How does a small protein hold on to a surface made largely of β-strands, where greasy side chains lie among charged ones? It has to cover the hydrocarbon without stranding a charge or a backbone hydrogen bond. Our target poses that problem. It is an ATP synthase F1 complex delta/epsilon subunit N-terminal domain-containing protein from Katanobacteria.

Here is the target: MSTQKITEESNQKIHIYVGSPEKILFEGEAIGLTTFNSKGEFSIIPQHINFRTLIQDKIAVHVSNDDIKEFTISKGVLSFSNNKLEAYII

And here is the starting minibinder, 92 residues long: GPYRLKINVKGAVVFPNSDGGYNVLVPVKYAKELAAELGKKISKVVLISADSDADDDDADNTIYVNKDEPIDLSDVDLDDDKTYLVFEIPPQ

Co-folded model of the target and the binder:
């Protein structure tokens, strides 16, 4: 599993939703997201291909190079398509 | 609140969206029961499996919704215990 470079200098962002059954934990634009699946750590940046997987361990939302929102998780699901990322934590 | 979606299907988990809609996550074996309960409210269904890969180009697991017909799950392996469906329900 590869981790792609995440930088604020890109003019492109993705829309990220991170939800739990109780509340929305994060929603907004970001330069990328890093998390883990059964094969290890990976990142999603703008222009990433459509992708869906189960996720675990941690979600790191890279709002900017200096602003990273982290969420420790047990498990969840992730869907990325049309430049929109949705993570549902269970 | 009075706008929370109530679901009576085993293993289904409801996630609120900021627009007032919902996404409902369910193990695939209960997907037909959930589809029947939700009916025509569904705008999109996606399939998510534990065996997906981050760089897999062929991971387009969207089940296209025809709002005049029931969701077609005939090609989905309902016995796969590592697969989930997410049902999108727009604001009512």
């Amino acid at each position: 599993m590869s981790t792609q470079k995440i930088t604020e200098e890109s003019n492109q962002k993705i829309h990220i939703y991170v939800g739990s059954p109780e509340k929305i934990l994060f929603e907004g634009e970001a330069i990328g997201l890093t998390t883990f699946n059964s094969k290890g750590e990976f990142s999603i940046i703008p222009q990433h291909i459509n992708f869906r997987t189960l996720i675990q361990d941690k979600i790191a939302v890279h709002v900017s190079n200096d602003d990273i929102k982290e969420f420790t998780i047990s498990k969840g699901v992730l869907s990325f398509s049309n430049n929109k990322l949705e993570a549902y934590i269970i | 609140g009075p706008y929370r979606l109530k679901i009576n299907v085993k293993g289904a988990v409801v996630f609120p969206n900021s627009d007032g809609g919902y996404n409902v996550l369910v193990p695939v074996k209960y997907a037909k029961e959930l589809a029947a309960e939700l009916g025509k409210k569904i705008s999109k269904v996606v399939l998510i499996s534990a065996d997906s890969d981050a760089d897999d180009d062929d991971a387009d697991n969207t089940i296209y919704v025809n709002k005049d017909e029931p969701i077609d799950l005939s090609d989905v392996d309902l016995d796969d215990d590592k697969t989930y469906l997410v049902f999108e329900i727009p604001p009512q």

Every structure and binding effect here is predicted, not measured. Each round mutates the best design so far, which we call the parent.

In round one, after serine 18 to tyrosine and aspartate 53 to leucine, the binder likely binds far more loosely. Ser18 gives up a hydrogen bond to the target's Glu27, and Asp53 a salt bridge to its Lys39. The new tyrosine rests against target Tyr17 and Ile24, the leucine makes only glancing contact, and the pose shifts. Added grease seems a poor trade for these polar pairings.

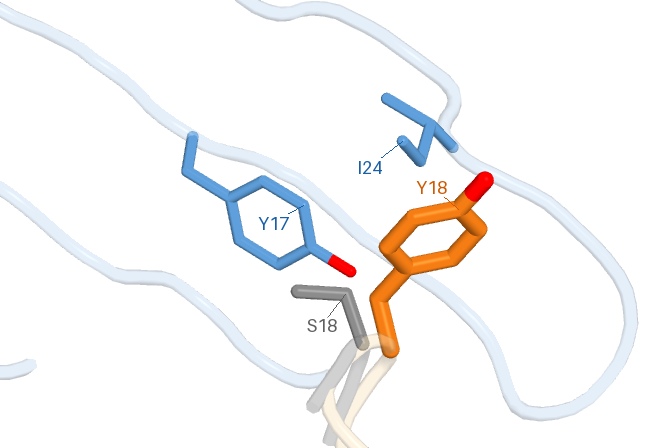
Serine 18 to tyrosine near target Tyr17 and Ile24, with the old binder laid onto the new pose; old side chains are gray, new ones orange and target residues blue. Here and below, any dashes link polar atoms that lie close in one sampled model; the text counts only contacts that most of the models share.

With the parent as the baseline, round two's isoleucine 48 to leucine and valine 86 to alanine sharply lower predicted affinity. The variant cannot be placed reliably. In the parent, Ile48 lies against the target's Arg52, Thr53 and Val77, and Val86 against its Tyr88. Both are β-branched residues in strands, so fit or strand stability could be suffering.

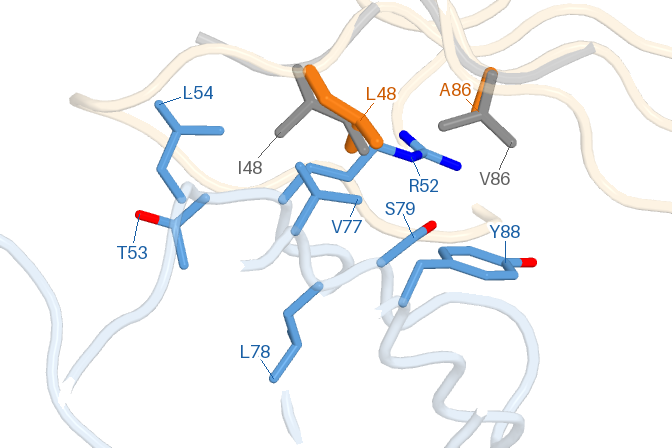
Isoleucine 48 to leucine and valine 86 to alanine, laid onto the earlier pose, near target Arg52, Thr53, Val77 and Tyr88.

As long as round three's tyrosine 3 to proline and valine 13 to leucine are included, the binder is expected to outbind the parent. Position 3 stays off the interface. Leu13 keeps the valine's partners, target Pro21 and Ile90, while binder Val14 gains a backbone hydrogen bond with target Glu22, and Pro16 settles against target Glu22 and Lys23. The longer leucine may seat this strand better, though it is not tested alone. Both mutations carry forward.

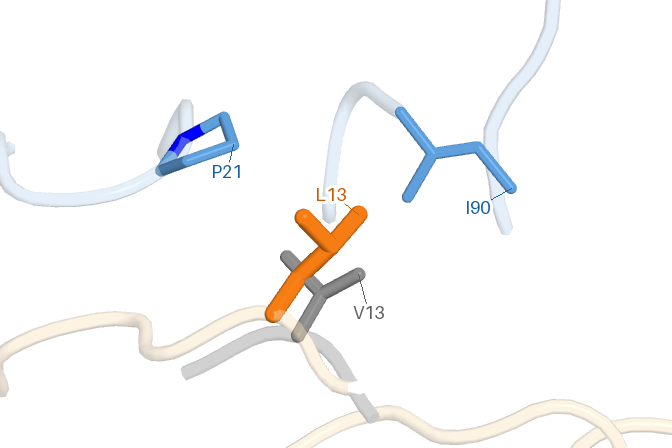
Valine 13 to leucine beside target Pro21 and Ile90.

Were the binder to take on isoleucine 42 to valine and asparagine 66 to glutamate, as in round four, the predicted result would be improved binding. Neither loop position holds a lasting contact with the target, before or after. Binder Asp58 gains a hydrogen bond to target Ser81, but the contacts do not reveal why. This becomes the parent.

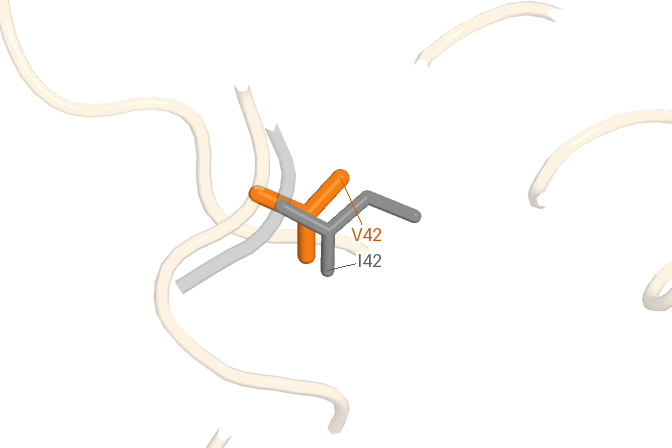
Isoleucine 42 to valine, with no target residue close enough to draw.

Judged against that parent, round five's asparagine 17 to lysine and lysine 82 to aspartate confer essentially no change in predicted binding. Position 17 still only brushes the target's Ile24, and position 82 its Leu54. Such marginal positions seem to tolerate a change of charge. The parent stays.

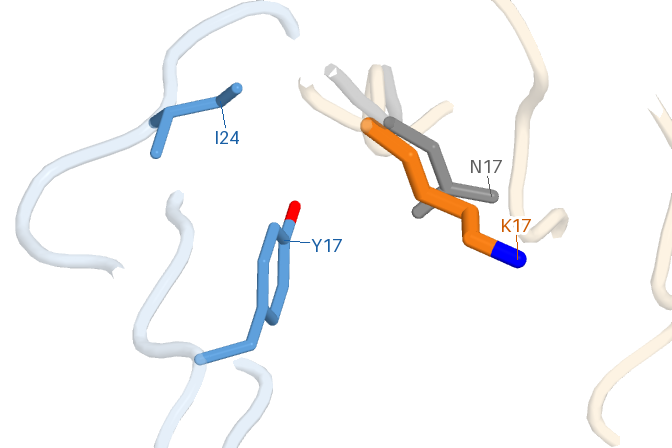
Asparagine 17 to lysine near target Tyr17 and Ile24.

After alanine 54 to arginine and tyrosine 84 to glutamate in round six, the binder likely binds about as before. Arg54 keeps the alanine's contact with target Phe51 and reaches Phe42, His48 and the Ser43 backbone. Glu84 still touches target Leu54, loses Val77 and Ile90, and turns a hydrogen bond with Lys75 into a salt bridge. The pose shifts, and gains may be cancelling losses. Neither mutation is kept.

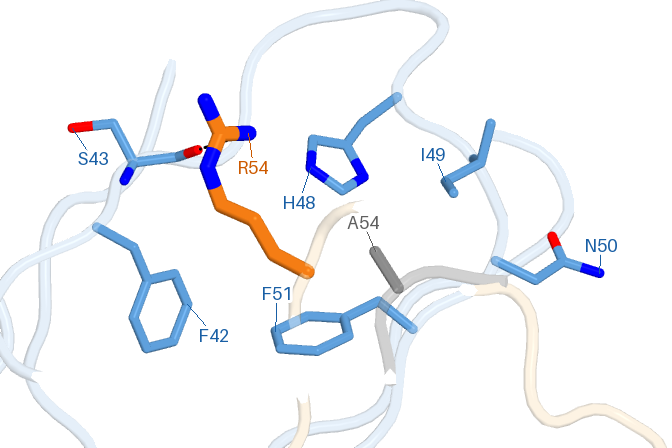
Alanine 54 to arginine among target Phe42, Ser43, His48 and Phe51.

In round seven, aspartate 57 to asparagine and tyrosine 84 to arginine put predicted affinity far below the parent's. Position 57 loses only a faint contact with target Arg52. Arg84 retains just the target's Leu54, and the pose shifts. Like glutamate, it gives up hydrophobic contacts, but it cannot compensate by pairing with target Lys75, which may explain the difference.

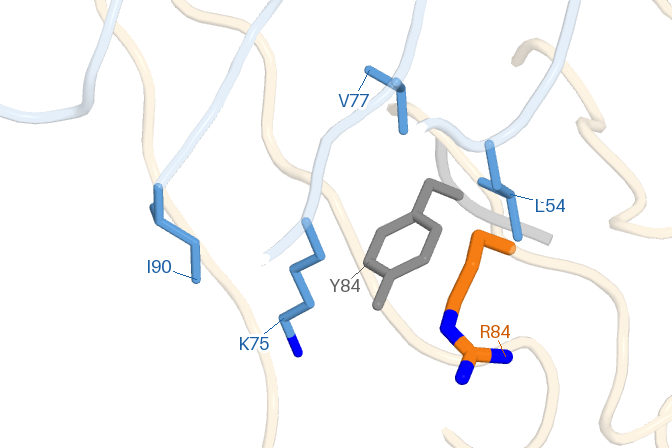
Tyrosine 84 to arginine near target Leu54, Lys75, Val77 and Ile90.

With round eight's phenylalanine 15 to valine and aspartate 58 to threonine, the binder is expected to underperform the parent badly. No dependable binding arrangement emerges. The parent's Phe15 spans the target's Gly19, Ser20, Pro21, Tyr88 and Ile89, a reach valine cannot match. Threonine also lacks the charge behind Asp58's salt bridge to target Arg52. Either loss could matter.

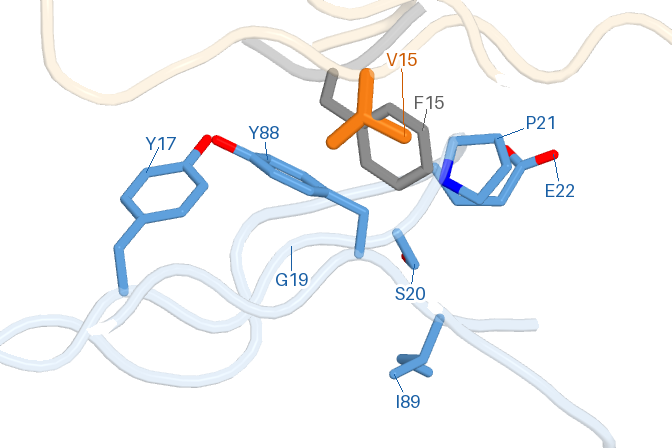
Phenylalanine 15 to valine near target Gly19, Ser20, Pro21, Tyr88 and Ile89.

Were the binder to adopt round nine's proline 16 to arginine and asparagine 23 to leucine, the result would be a large predicted loss of binding. Arg16 keeps the backbone hydrogen bond to target Tyr17 but loses the proline's contacts with Glu22 and Lys23. Leu23 still touches target Tyr88 but cannot hydrogen-bond to it. The pose shifts, perhaps because these interactions help align the strands.

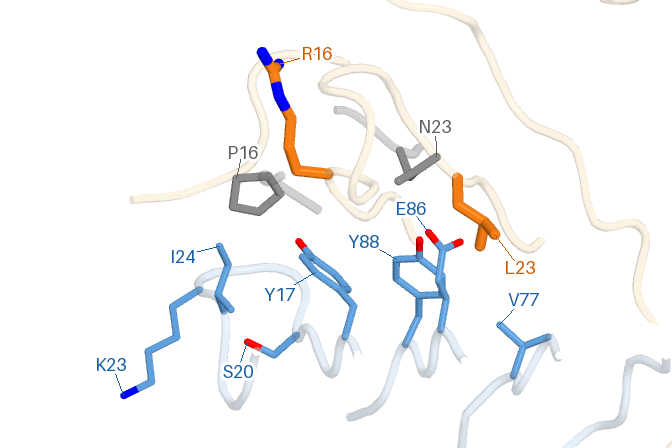
Proline 16 to arginine and asparagine 23 to leucine near target Tyr17, Lys23 and Tyr88.

Judged against the parent, serine 49 to arginine and aspartate 58 to histidine confer diminished predicted binding in round ten. Position 49 remains peripheral. His58 drops both the salt bridge to target Arg52 and the hydrogen bond to Ser81, and binder Asn61 also leaves that arginine. The missing carboxylate is a plausible cause.

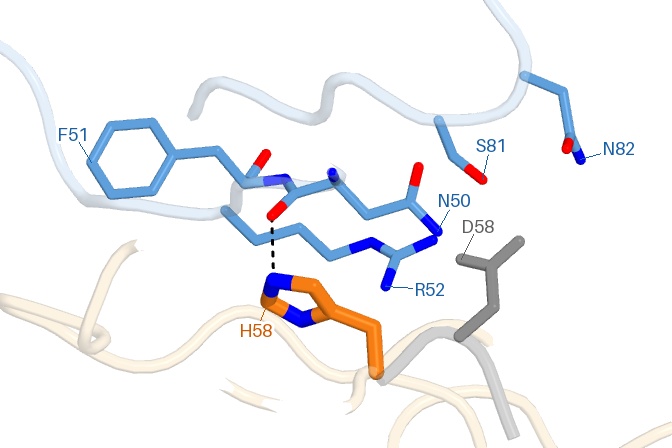
Aspartate 58 to histidine near target Arg52 and Ser81.

After round eleven's phenylalanine 15 to methionine and serine 49 to alanine, the binder likely binds much more loosely. Its placement becomes uncertain. Ser49 only skims the target in the parent, so suspicion falls on position 15: flexible methionine may not replace a flat ring against the target's Gly19 to Pro21 stretch.

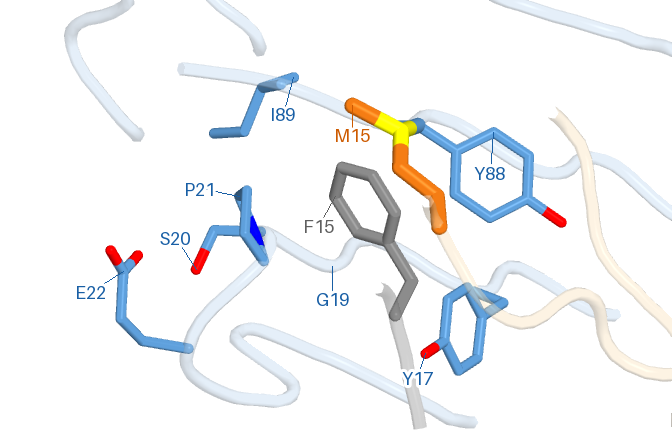
Phenylalanine 15 to methionine near target Gly19, Ser20, Pro21 and Tyr88.

In round twelve, leucine 13 to phenylalanine and phenylalanine 15 to tyrosine greatly lower predicted affinity from the parent's level. Phe13 keeps target Pro21 and Ile90, but Tyr15 abandons the phenylalanine's seat for target Val77 and Tyr88. The pose shifts, and the backbone hydrogen bonds to target Tyr17 and Glu22 disappear. The added hydroxyl, the bulkier neighbour, or both may crowd the site.

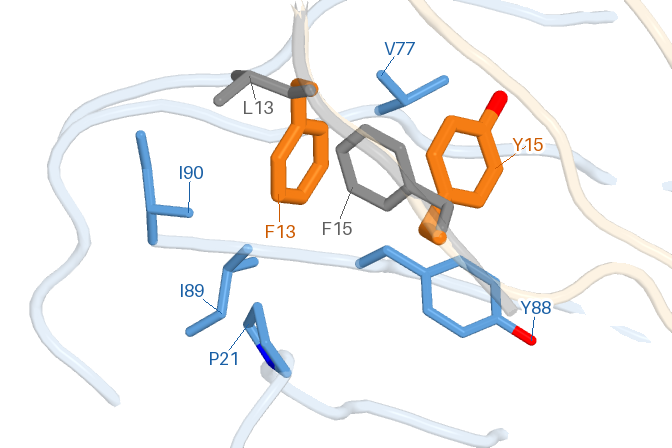
Leucine 13 to phenylalanine and phenylalanine 15 to tyrosine near target Pro21, Val77, Tyr88 and Ile90, with the old binder laid onto the new pose.

As long as round thirteen's leucine 13 to alanine and leucine 25 to isoleucine are included, the binder is expected to trail the parent. Ala13 touches target Pro21 but no longer reaches Ile90. Ile25 keeps target Val77 and trades Ile90 for Tyr88. Both leucine contacts with the target's Ile90 are gone, and the binder's Phe15 picking it up apparently does not compensate.

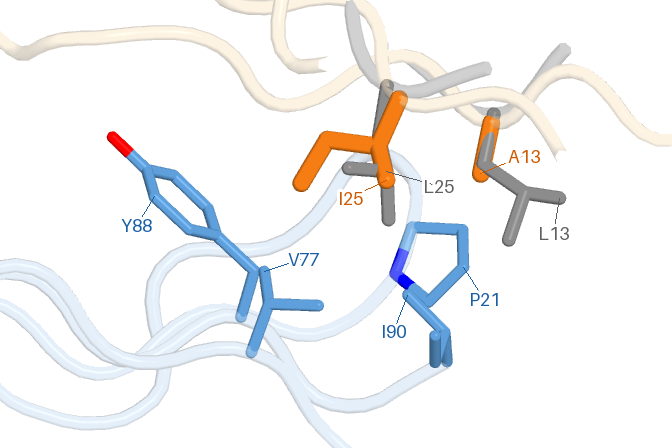
Leucine 13 to alanine and leucine 25 to isoleucine near target Pro21, Val77, Tyr88 and Ile90.

Taking on valine 14 to asparagine and leucine 47 to aspartate, in round fourteen, would bring a large predicted loss of binding. Asn14 loses the backbone hydrogen bond to target Glu22, while Asp47, like the leucine, only grazes target Arg52. Both replacements are poor strand formers, so the binder's own sheet may be weakened.

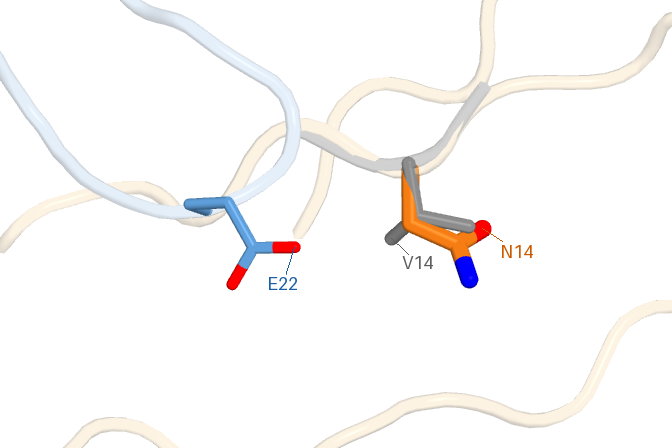
Valine 14 to asparagine beside target Glu22.

Judged against the parent, round fifteen's phenylalanine 15 to leucine and isoleucine 48 to phenylalanine confer greatly diminished predicted binding. The variant has no trustworthy placement. Leucine may underfill the site beside target Pro21, while a ring at 48 may be too large against target Arg52, Thr53 and Val77.

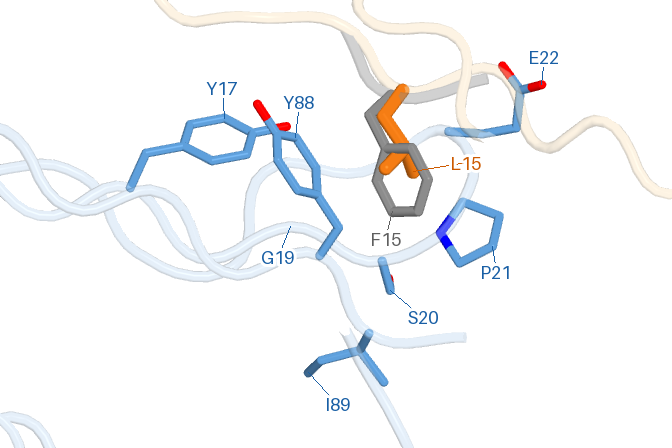
Phenylalanine 15 to leucine, laid onto the earlier pose, near target Gly19, Ser20, Pro21 and Tyr88.

After leucine 25 to isoleucine and asparagine 61 to histidine in round sixteen, the binder likely binds much as before. Ile25 exchanges target Val77 and Ile90 for Tyr88, and His61 maintains contact with target Arg52. Isoleucine's acceptance here points toward Ala13 as round thirteen's problem, without proving it. The parent stays.

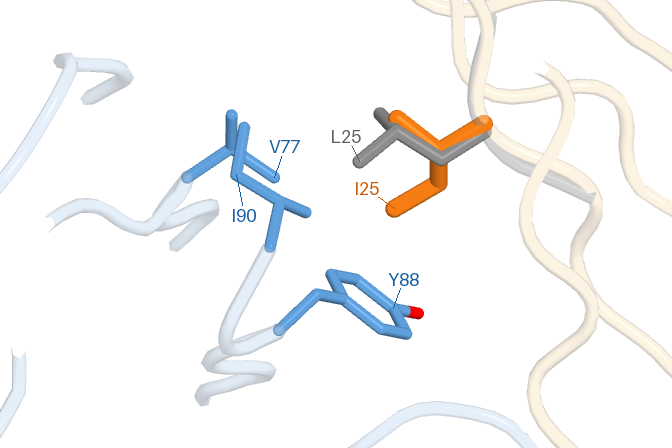
Leucine 25 to isoleucine near target Val77, Tyr88 and Ile90.

With the parent as the baseline, round seventeen's aspartate 53 to tyrosine and aspartate 56 to tyrosine lower predicted affinity. Tyr53 trades the salt bridge to target Lys39 for a backbone hydrogen bond with Arg52. Tyr56, replacing a nearly idle aspartate, spreads over target Asn50, Phe51 and Arg52 and adds hydrogen bonds. But binder Asp58 loses target Ser81, and the new contacts seem not to repay the lost charges.

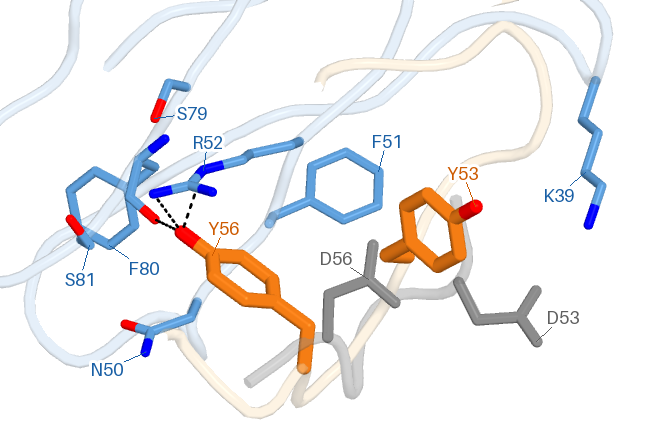
Aspartates 53 and 56 to tyrosine near target Lys39, Asn50, Phe51 and Arg52.

The best design is therefore round four's, carrying tyrosine 3 to proline, valine 13 to leucine, isoleucine 42 to valine and asparagine 66 to glutamate. It is predicted to bind far better than the start, with a confidently modelled interface.

Its sequence is: GPPRLKINVKGALVFPNSDGGYNVLVPVKYAKELAAELGKKVSKVVLISADSDADDDDADNTIYVEKDEPIDLSDVDLDDDKTYLVFEIPPQ

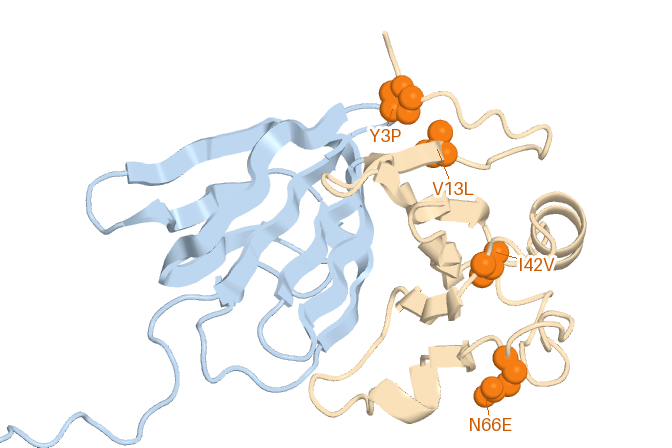
The final complex, with the target pale blue, the binder pale orange and side chains differing from the start as orange spheres.

So what does this target want? The mutations came in pairs, so individual preferences remain inferences. The predictions favor phenylalanine at binder position 15, against the target's Gly19 to Pro21 stretch and Tyr88; every variant replacing it fares far worse. Around it they favor Leu13 reaching target Ile90, with Val14 and Pro16 supplying backbone hydrogen bonds. They favor medium aliphatic side chains at 25, 48 and 86, and tyrosine at 84, where a glutamate variant is tolerated.

On the polar side, they favor Ser18 and Asn23 hydrogen-bonding to target Glu27 and Tyr88, and Asp53 and Asp58 pairing with target Lys39 and Arg52. They argue against trading those partners for bulk, putting a positive charge at 84 beside target Lys75, or placing poor strand formers at 14 and 47.